# Antibody changes against a carboxymuconolactone decarboxylase family protein

Target: MSASMDTGREHQNRYPQKFTELNDNVLFGDMWTRTELKPRECSLATVVAMVAMYRLEQLLFDLKRALDNGLCVDELAEVITHLAFYSGWPTAASALNFLSELQACLPIRQE

Starting Fv, numbered sequentially along each chain: VH: EVQLVESGGGLIQPGGSLRLSCVVSGFTVSDYKMSWIRQAPGKGLEWVSVIYVNGDIYYADSVKGRFTISRDSSQNTLYLQMNSLRAEDTAVYYCARDLGGLNAWGQGTLVTVSS VL: DIQMTQSPSPLSASVGDRVTITCQASQDIFGFLNWYQQKPGKAPKLLIHDASKLRAGVPSRFSGSGSGTDFTFTISSLQPEDIATYYCQQSLPPPSTFGGGTKVEIK

Computed backbone of the complex, before any changes:
Amino acid sequence: MSASMDTGREHQNRYPQKFTELNDNVLFGDMWTRTELKPRECSLATVVAMVAMYRLEQLLFDLKRALDNGLCVDELAEVITHLAFYSGWPTAASALNFLSELQACLPIRQE
Amino acid sequence: EVQLVESGGGLIQPGGSLRLSCVVSGFTVSDYKMSWIRQAPGKGLEWVSVIYVNGDIYYADSVKGRFTISRDSSQNTLYLQMNSLRAEDTAVYYCARDLGGLNAWGQGTLVTVSS
Amino acid sequence: DIQMTQSPSPLSASVGDRVTITCQASQDIFGFLNWYQQKPGKAPKLLIHDASKLRAGVPSRFSGSGSGTDFTFTISSLQPEDIATYYCQQSLPPPSTFGGGTKVEIK
Repeated sequence: MSASMDTGREHQNRYPQKFTELNDNVLFGDMWTRTELKPRECSLATVVAMVAMYRLEQLLFDLKRALDNGLCVDELAEVITHLAFYSGWPTAASALNFLSELQACLPIRQE
Repeated sequence: EVQLVESGGGLIQPGGSLRLSCVVSGFTVSDYKMSWIRQAPGKGLEWVSVIYVNGDIYYADSVKGRFTISRDSSQNTLYLQMNSLRAEDTAVYYCARDLGGLNAWGQGTLVTVSS
Repeated sequence: DIQMTQSPSPLSASVGDRVTITCQASQDIFGFLNWYQQKPGKAPKLLIHDASKLRAGVPSRFSGSGSGTDFTFTISSLQPEDIATYYCQQSLPPPSTFGGGTKVEIK
């Protein structure tokens, strides 16, 4: 019997181990490294999906990745604004708030 | 398939200059955020510089004004121009691709700065 | 610049032990923290990105958690091949600073 304290991480194994492995290894490890689309285009698609499906818990990470992959704040704001007309104003407004919060943490853009 | 190969390291005197190259294959260098990381012998990892996909560039304070990162898409190569070298720049220099973290690294090239 | 304070350094443990390494950022980095493993003479290897997301091919005994300023890296059952130095790195703003490293040894 292990003498290790239960830190709560062991309870995260409530999901089947296979489900967790596929999520971590295939989604984040494979789909983002494929070459059929550039990372910029993958990020655009992912941000669109997260905003449109109101999946805001992960949106901050996907916005940050989009900036790393070559989208700029103005482009992301434009995409989110466009989505307000198709996916609803509340999700777009929330997404713009996340984008603003992220922008405030980053250095001033240099040319 | 993804491969990064650094070259250009060597022994140089203080005040000298050296240019490191990182030839990449399996991806296009300008499609990804790219970084230089260094590690002095027996020491930890130190971030040196990054070039973003959009062309924005940042440097560690310790190298700012002396080092210049650049890339050449036609040669699929990342560069680090190092001027006014100092003994404390002695390290193994790695290039790395950043996609959700530094997920692909080269083998490193050793730069030794000593009299 | 955001400082990353990593502890313990070094760490000795027995095969099968639960190993915990912590990393503390001097400012809120939300969840933008990565963990790397480095074996002697080799380049570092990304294990975990964005605090808790395992890279493809990383064994499930490795895990990460935390947000804000406090982050934890755990090996649930230490294996002989896990002897290495582990580094955290904040990835929100440049400079993308690393922690000082934790050398994990088998006692």

All structures and binding outcomes here are computer predictions, not measurements.

## The light-chain loops

Light K53 hydrogen-bonds to target Q58, and light P94 packs on target P107. Is light K53R/P94E worth pursuing?

Result: Yes, predicted binding improves, and both changes carry forward. The pose shifts, R53 meets target F28, and E94 hydrogen-bonds to target C105, backbone to backbone. Replacing proline frees a backbone NH, which may help, though neither change is tested alone.

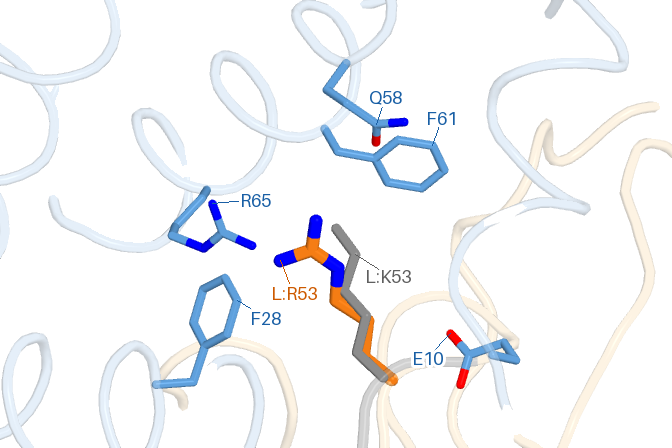
Light K53R near target F28, Q58 and R65, with the old side chain gray, the new orange and the target blue. In every panel, a dashed line is a polar contact in that particular model; the text counts only contacts that most of the models share.

Heavy Y32 rests on target P39, light G31 grazes target F61, and light P93 packs on target C105. Would heavy Y32V with light G31H/P93L hold the target more firmly?

Result: No, predicted binding is far weaker. No reliable pose emerges, leaving the cause unclear.

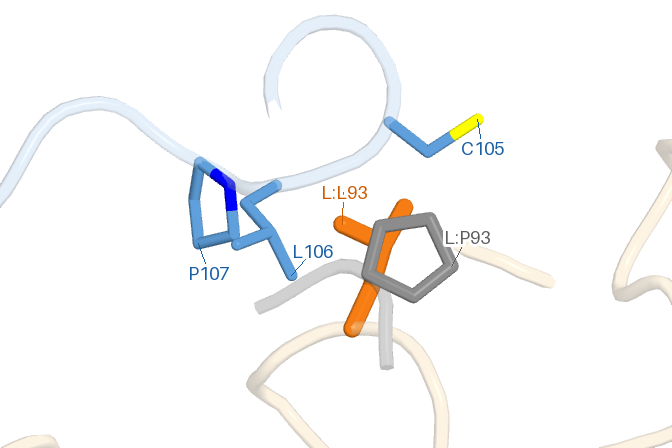
Light P93L beside target C105, L106 and P107.

Heavy I57 brushes target R109 and Q110, light S52 meets target E10, and light L92 packs on target K64 and C105. Is heavy I57Y with light S52Y/L92E an upgrade or a downgrade?

Result: A large predicted downgrade. The tyrosines reach target E111 and Q58, but E92 loses C105 and approaches target D68, where like charges probably repel.

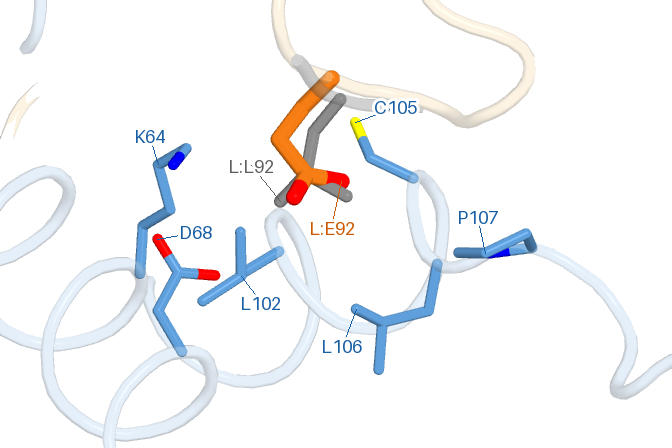
Light L92E near target K64, D68 and C105.

Light F30 packs on target L60 and E101, beside light G31 at target F61. How does light F30V/G31I rank against the best design so far?

Result: Below it in predicted binding. I31 reaches L60, but V30 scarcely touches its partners, and light F32 loses F61. Valine may be too short to replace the ring.

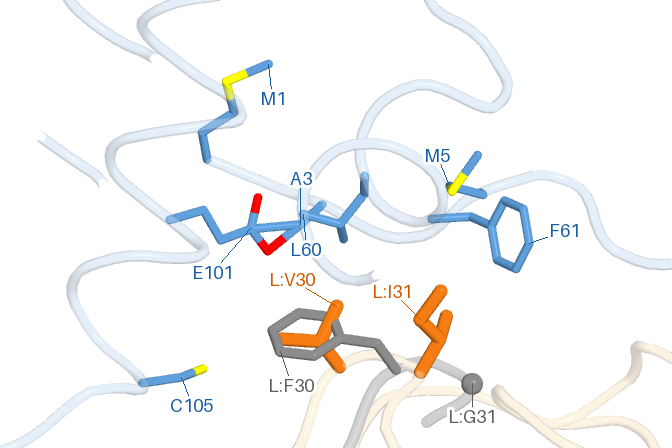
Light F30V/G31I near target L60, F61 and E101.

## CDR-H2 and accompanying changes

Heavy N54 packs on target C72, heavy I57 skims target R109 and Q110, and light framework H49 has no stable contact. Is heavy N54P/I57T with light H49R worth pursuing?

Result: Yes, it is predicted to bind better and becomes the best design so far. The contacts do not explain why: P54 only grazes the target, T57 and R49 lack stable partners, and light D50 loses its salt bridge to target R65.

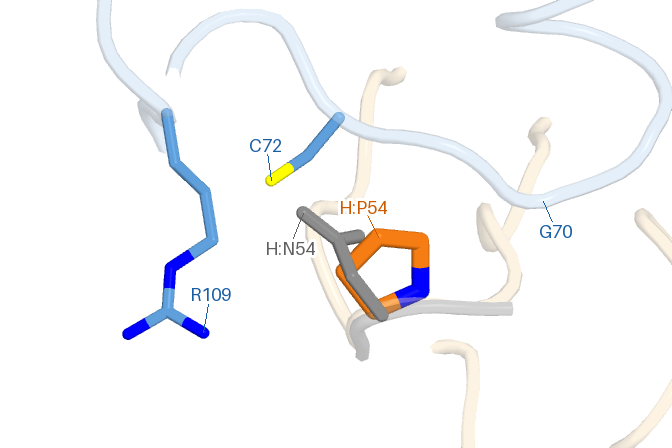
Heavy N54P near target G70 and C72.

Heavy D98 grazes target D68, light F30 packs on target L60, and light G31 brushes target F61. Would heavy D98E with light F30V/G31A grip more firmly?

Result: No, the predicted grip weakens. E98 meets the like-charged D68, V30 retains L60, and A31 packs on target R9 and F61. This mutant shares F30V with an earlier loser, suggesting the ring matters.

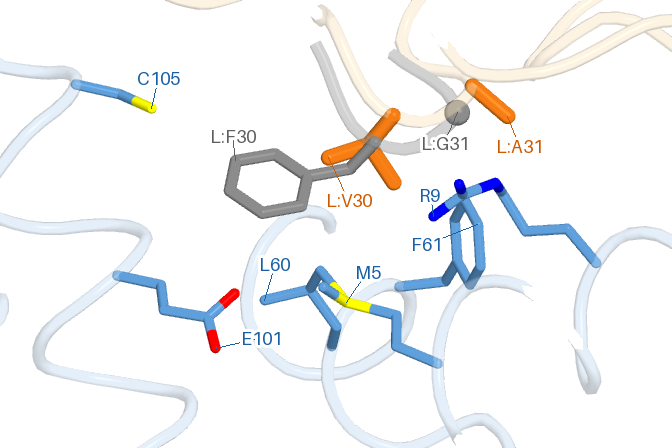
Light F30V/G31A near target R9, L60 and F61.

Heavy Y52 lightly touches target L67 and L106, heavy V53 packs on target G70, and light S91 hydrogen-bonds to target K64. Is heavy Y52R/V53M with light S91G an upgrade or a downgrade?

Result: A steep downgrade in predicted binding. R52 bonds to L67's backbone, M53 adds target N69, and G91 bonds to K64 through its own backbone. However, heavy Y58 loses L106, and a charge may suit these leucines poorly.

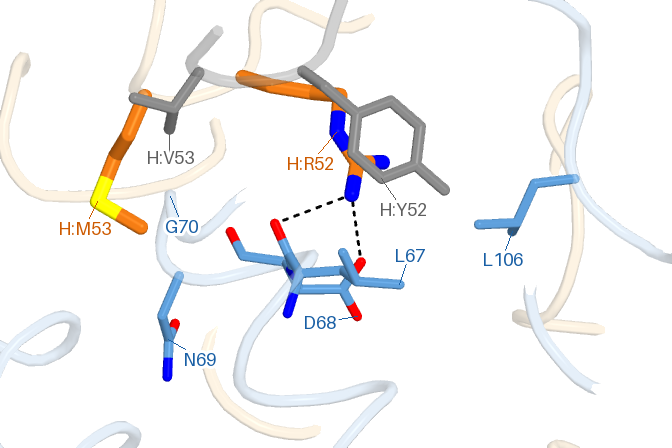
Heavy Y52R/V53M near target L67, N69 and G70.

Heavy Y52 skims target L67 and L106, P54 target G70 and C72, and G100 target K64 and D68. Where does heavy Y52H/P54V/G100L rank?

Result: Its predicted binding falls below the best design so far. H52 stays marginal, V54 packs on G70, and L100 reaches target F28. These added contacts leave the decline unexplained.

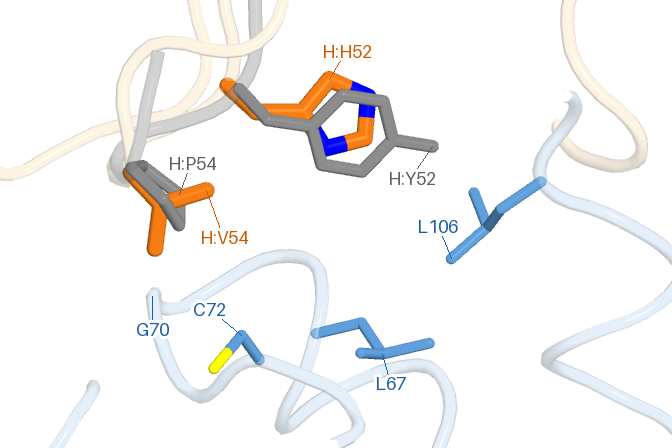
Heavy Y52H/P54V near target L67, G70 and L106.

Heavy Y52 borders target L67 and L106, while V53 sits on target G70. Is heavy Y52W/V53Q worth pursuing?

Result: No, predicted binding is much worse. Q53 keeps G70, and W52 only brushes target D68 and L106. With arginine, histidine and tryptophan all in losing mutants, tyrosine may fit best, though no mutant isolates it.

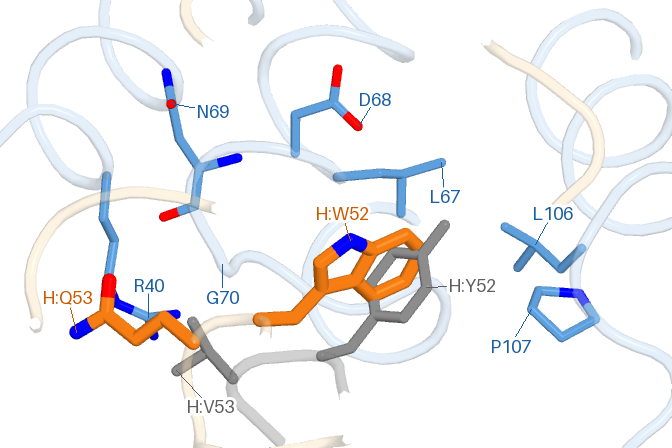
Heavy Y52W/V53Q near target D68, G70 and L106.

## The rim and the light-chain hydrophobic patch

Light R53 packs on target F28 near R65, light L54 grazes target D24, and light P93 meets target C105. Would light R53N/L54Y/P93V hold on more firmly?

Result: No, less firmly in the prediction. N53 hydrogen-bonds to target N23, Y54 meets target R14, and V93 keeps C105. Light S91 and L92 both lose target K64, possibly outweighing those gains.

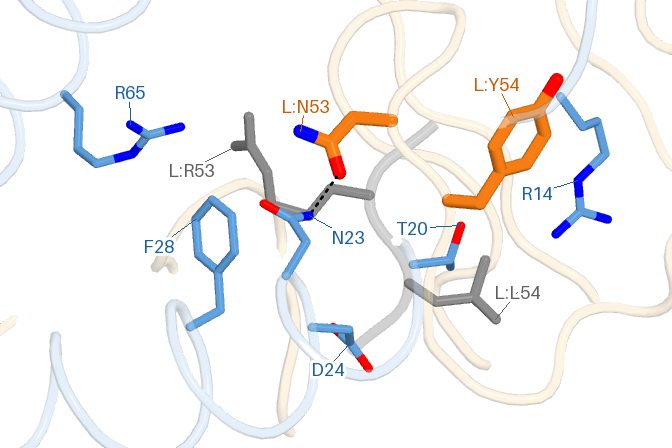
Light R53N/L54Y near target R14, N23 and F28.

Heavy Y58 packs on target L106 and P107, heavy Y59 has no stable partner, and light S52 brushes target Q12. Is heavy Y58K/Y59W with light S52F an upgrade or a downgrade?

Result: A major predicted downgrade. W59 gains target Q110 and E111, and F52 packs on target Q12 and Y15. But K58 gives up L106, and light E94 loses its bond to target C105. Contacts on the tail apparently cannot compensate.

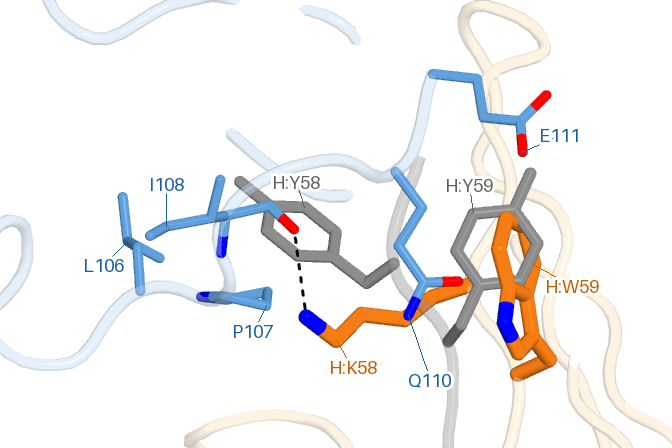
Heavy Y58K/Y59W near target L106, P107 and Q110.

Light F32 nestles among target L60, F61, K64 and L102, while light G31 skims F61 and light P93 meets target C105. How does light G31K/F32L/P93D rank?

Result: Far below the best design so far in predicted binding, with no trustworthy pose. Losing the ring may matter, but so may the added charges.

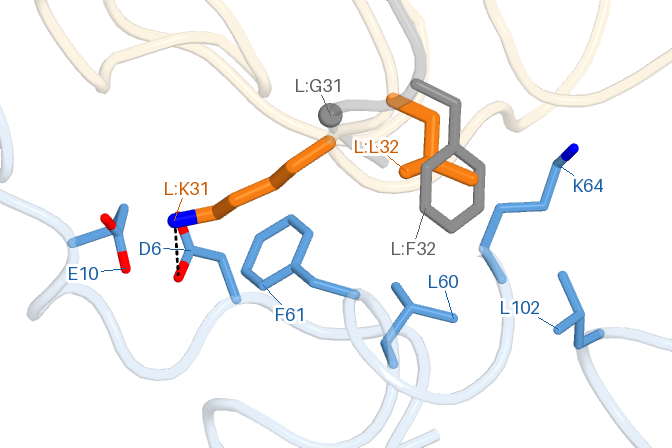
Light G31K/F32L near target L60, F61, K64 and L102.

Light F32 occupies that same patch, heavy P54 grazes target G70 and C72, and light A56 brushes target D24, N25 and G29. Is heavy P54T with light F32E/A56D worth pursuing?

Result: No, predicted binding drops sharply and the pose is uncertain. Both mutants replacing F32 fare badly, hinting that this largely nonpolar patch needs the ring.

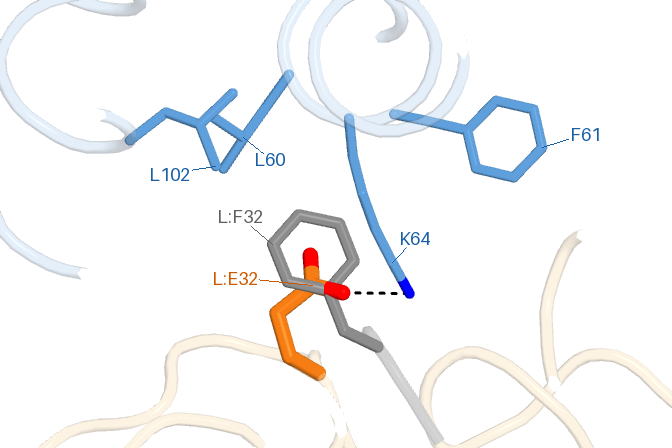
Light F32E near target L60, F61, K64 and L102.

## Around CDR-H3

Heavy D98 grazes target D68, heavy G100 target K64 and D68, and light G31 target F61. Would heavy D98E/G100L with light G31A bind more firmly?

Result: Yes, by prediction, and all three carry forward. L100 takes over target F28 from light R53, A31 packs on F61, and E98 touches D68 despite their like charges. Added nonpolar packing probably helps. Each change also appears in a losing mutant, so the combination seems to matter, including keeping light F30 and heavy Y52 and P54.

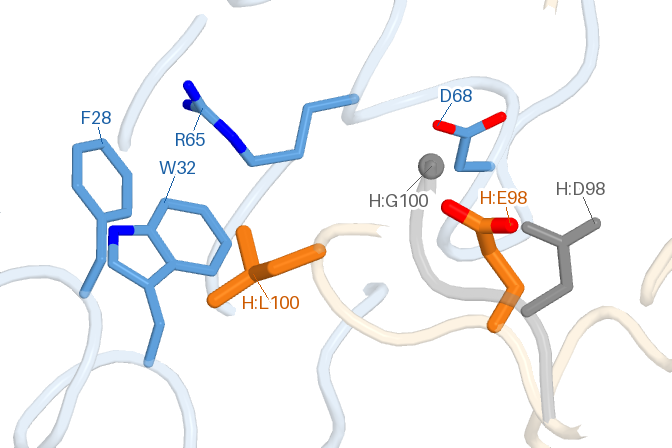
Heavy D98E/G100L near target F28 and D68, with the old binder laid onto the new pose.

Heavy Y32 and L99 pack on target P39, and light E94 makes a backbone bond with target C105. Is heavy Y32K/L99I with light E94T an upgrade or a downgrade?

Result: A large predicted downgrade. K32 bonds to target W32's backbone, I99 moves to target F28, and T94 meets target P107. Losing the original contacts, plus heavy D31's salt bridge to target K38, probably costs more than these supply.

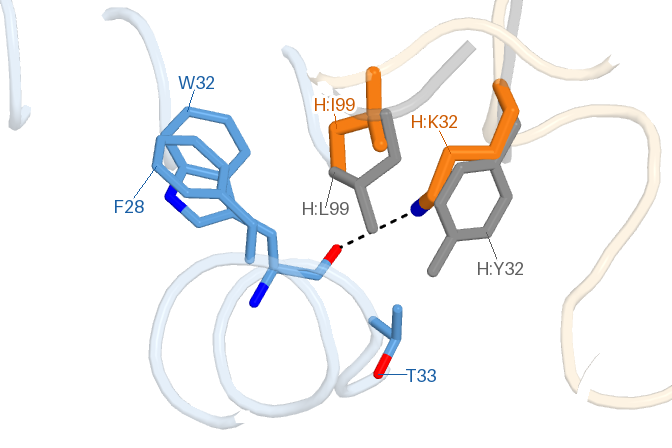
Heavy Y32K/L99I near target F28 and W32, with the old binder laid onto the new pose.

## What this target wants

The best design combines heavy N54P/I57T/D98E/G100L with light G31A/H49R/K53R/P94E. It is predicted to bind far better than the start, with a confidently modelled interface.

Final sequence: VH: EVQLVESGGGLIQPGGSLRLSCVVSGFTVSDYKMSWIRQAPGKGLEWVSVIYVPGDTYYADSVKGRFTISRDSSQNTLYLQMNSLRAEDTAVYYCARELLGLNAWGQGTLVTVSS VL: DIQMTQSPSPLSASVGDRVTITCQASQDIFAFLNWYQQKPGKAPKLLIRDASRLRAGVPSRFSGSGSGTDFTFTISSLQPEDIATYYCQQSLPEPSTFGGGTKVEIK

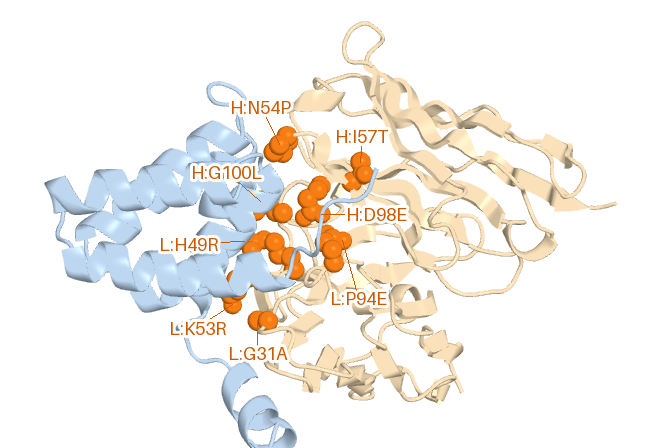
The final complex, target pale blue and binder pale orange, with changed side chains as orange spheres.

The predictions favor aromatic rings at light 30 and 32 against the target's L60 patch, with a small alanine between them. They favor light L92 and P93 on target C105, and a backbone bond there from light E94. On the heavy chain, they favor tyrosines at 32, 52 and 58 over target P39, L67 and L106/P107, and leucines at 99 and 100 on target P39 and F28. Heavy D31, K33 and D56 and light R53 supply opposite charges to target K38, D68, R109 and D24, respectively.

Although changes are always tested in groups, the predictions argue against shrinking those rings, putting charges on nonpolar patches, or trading central packing for contacts at the rim.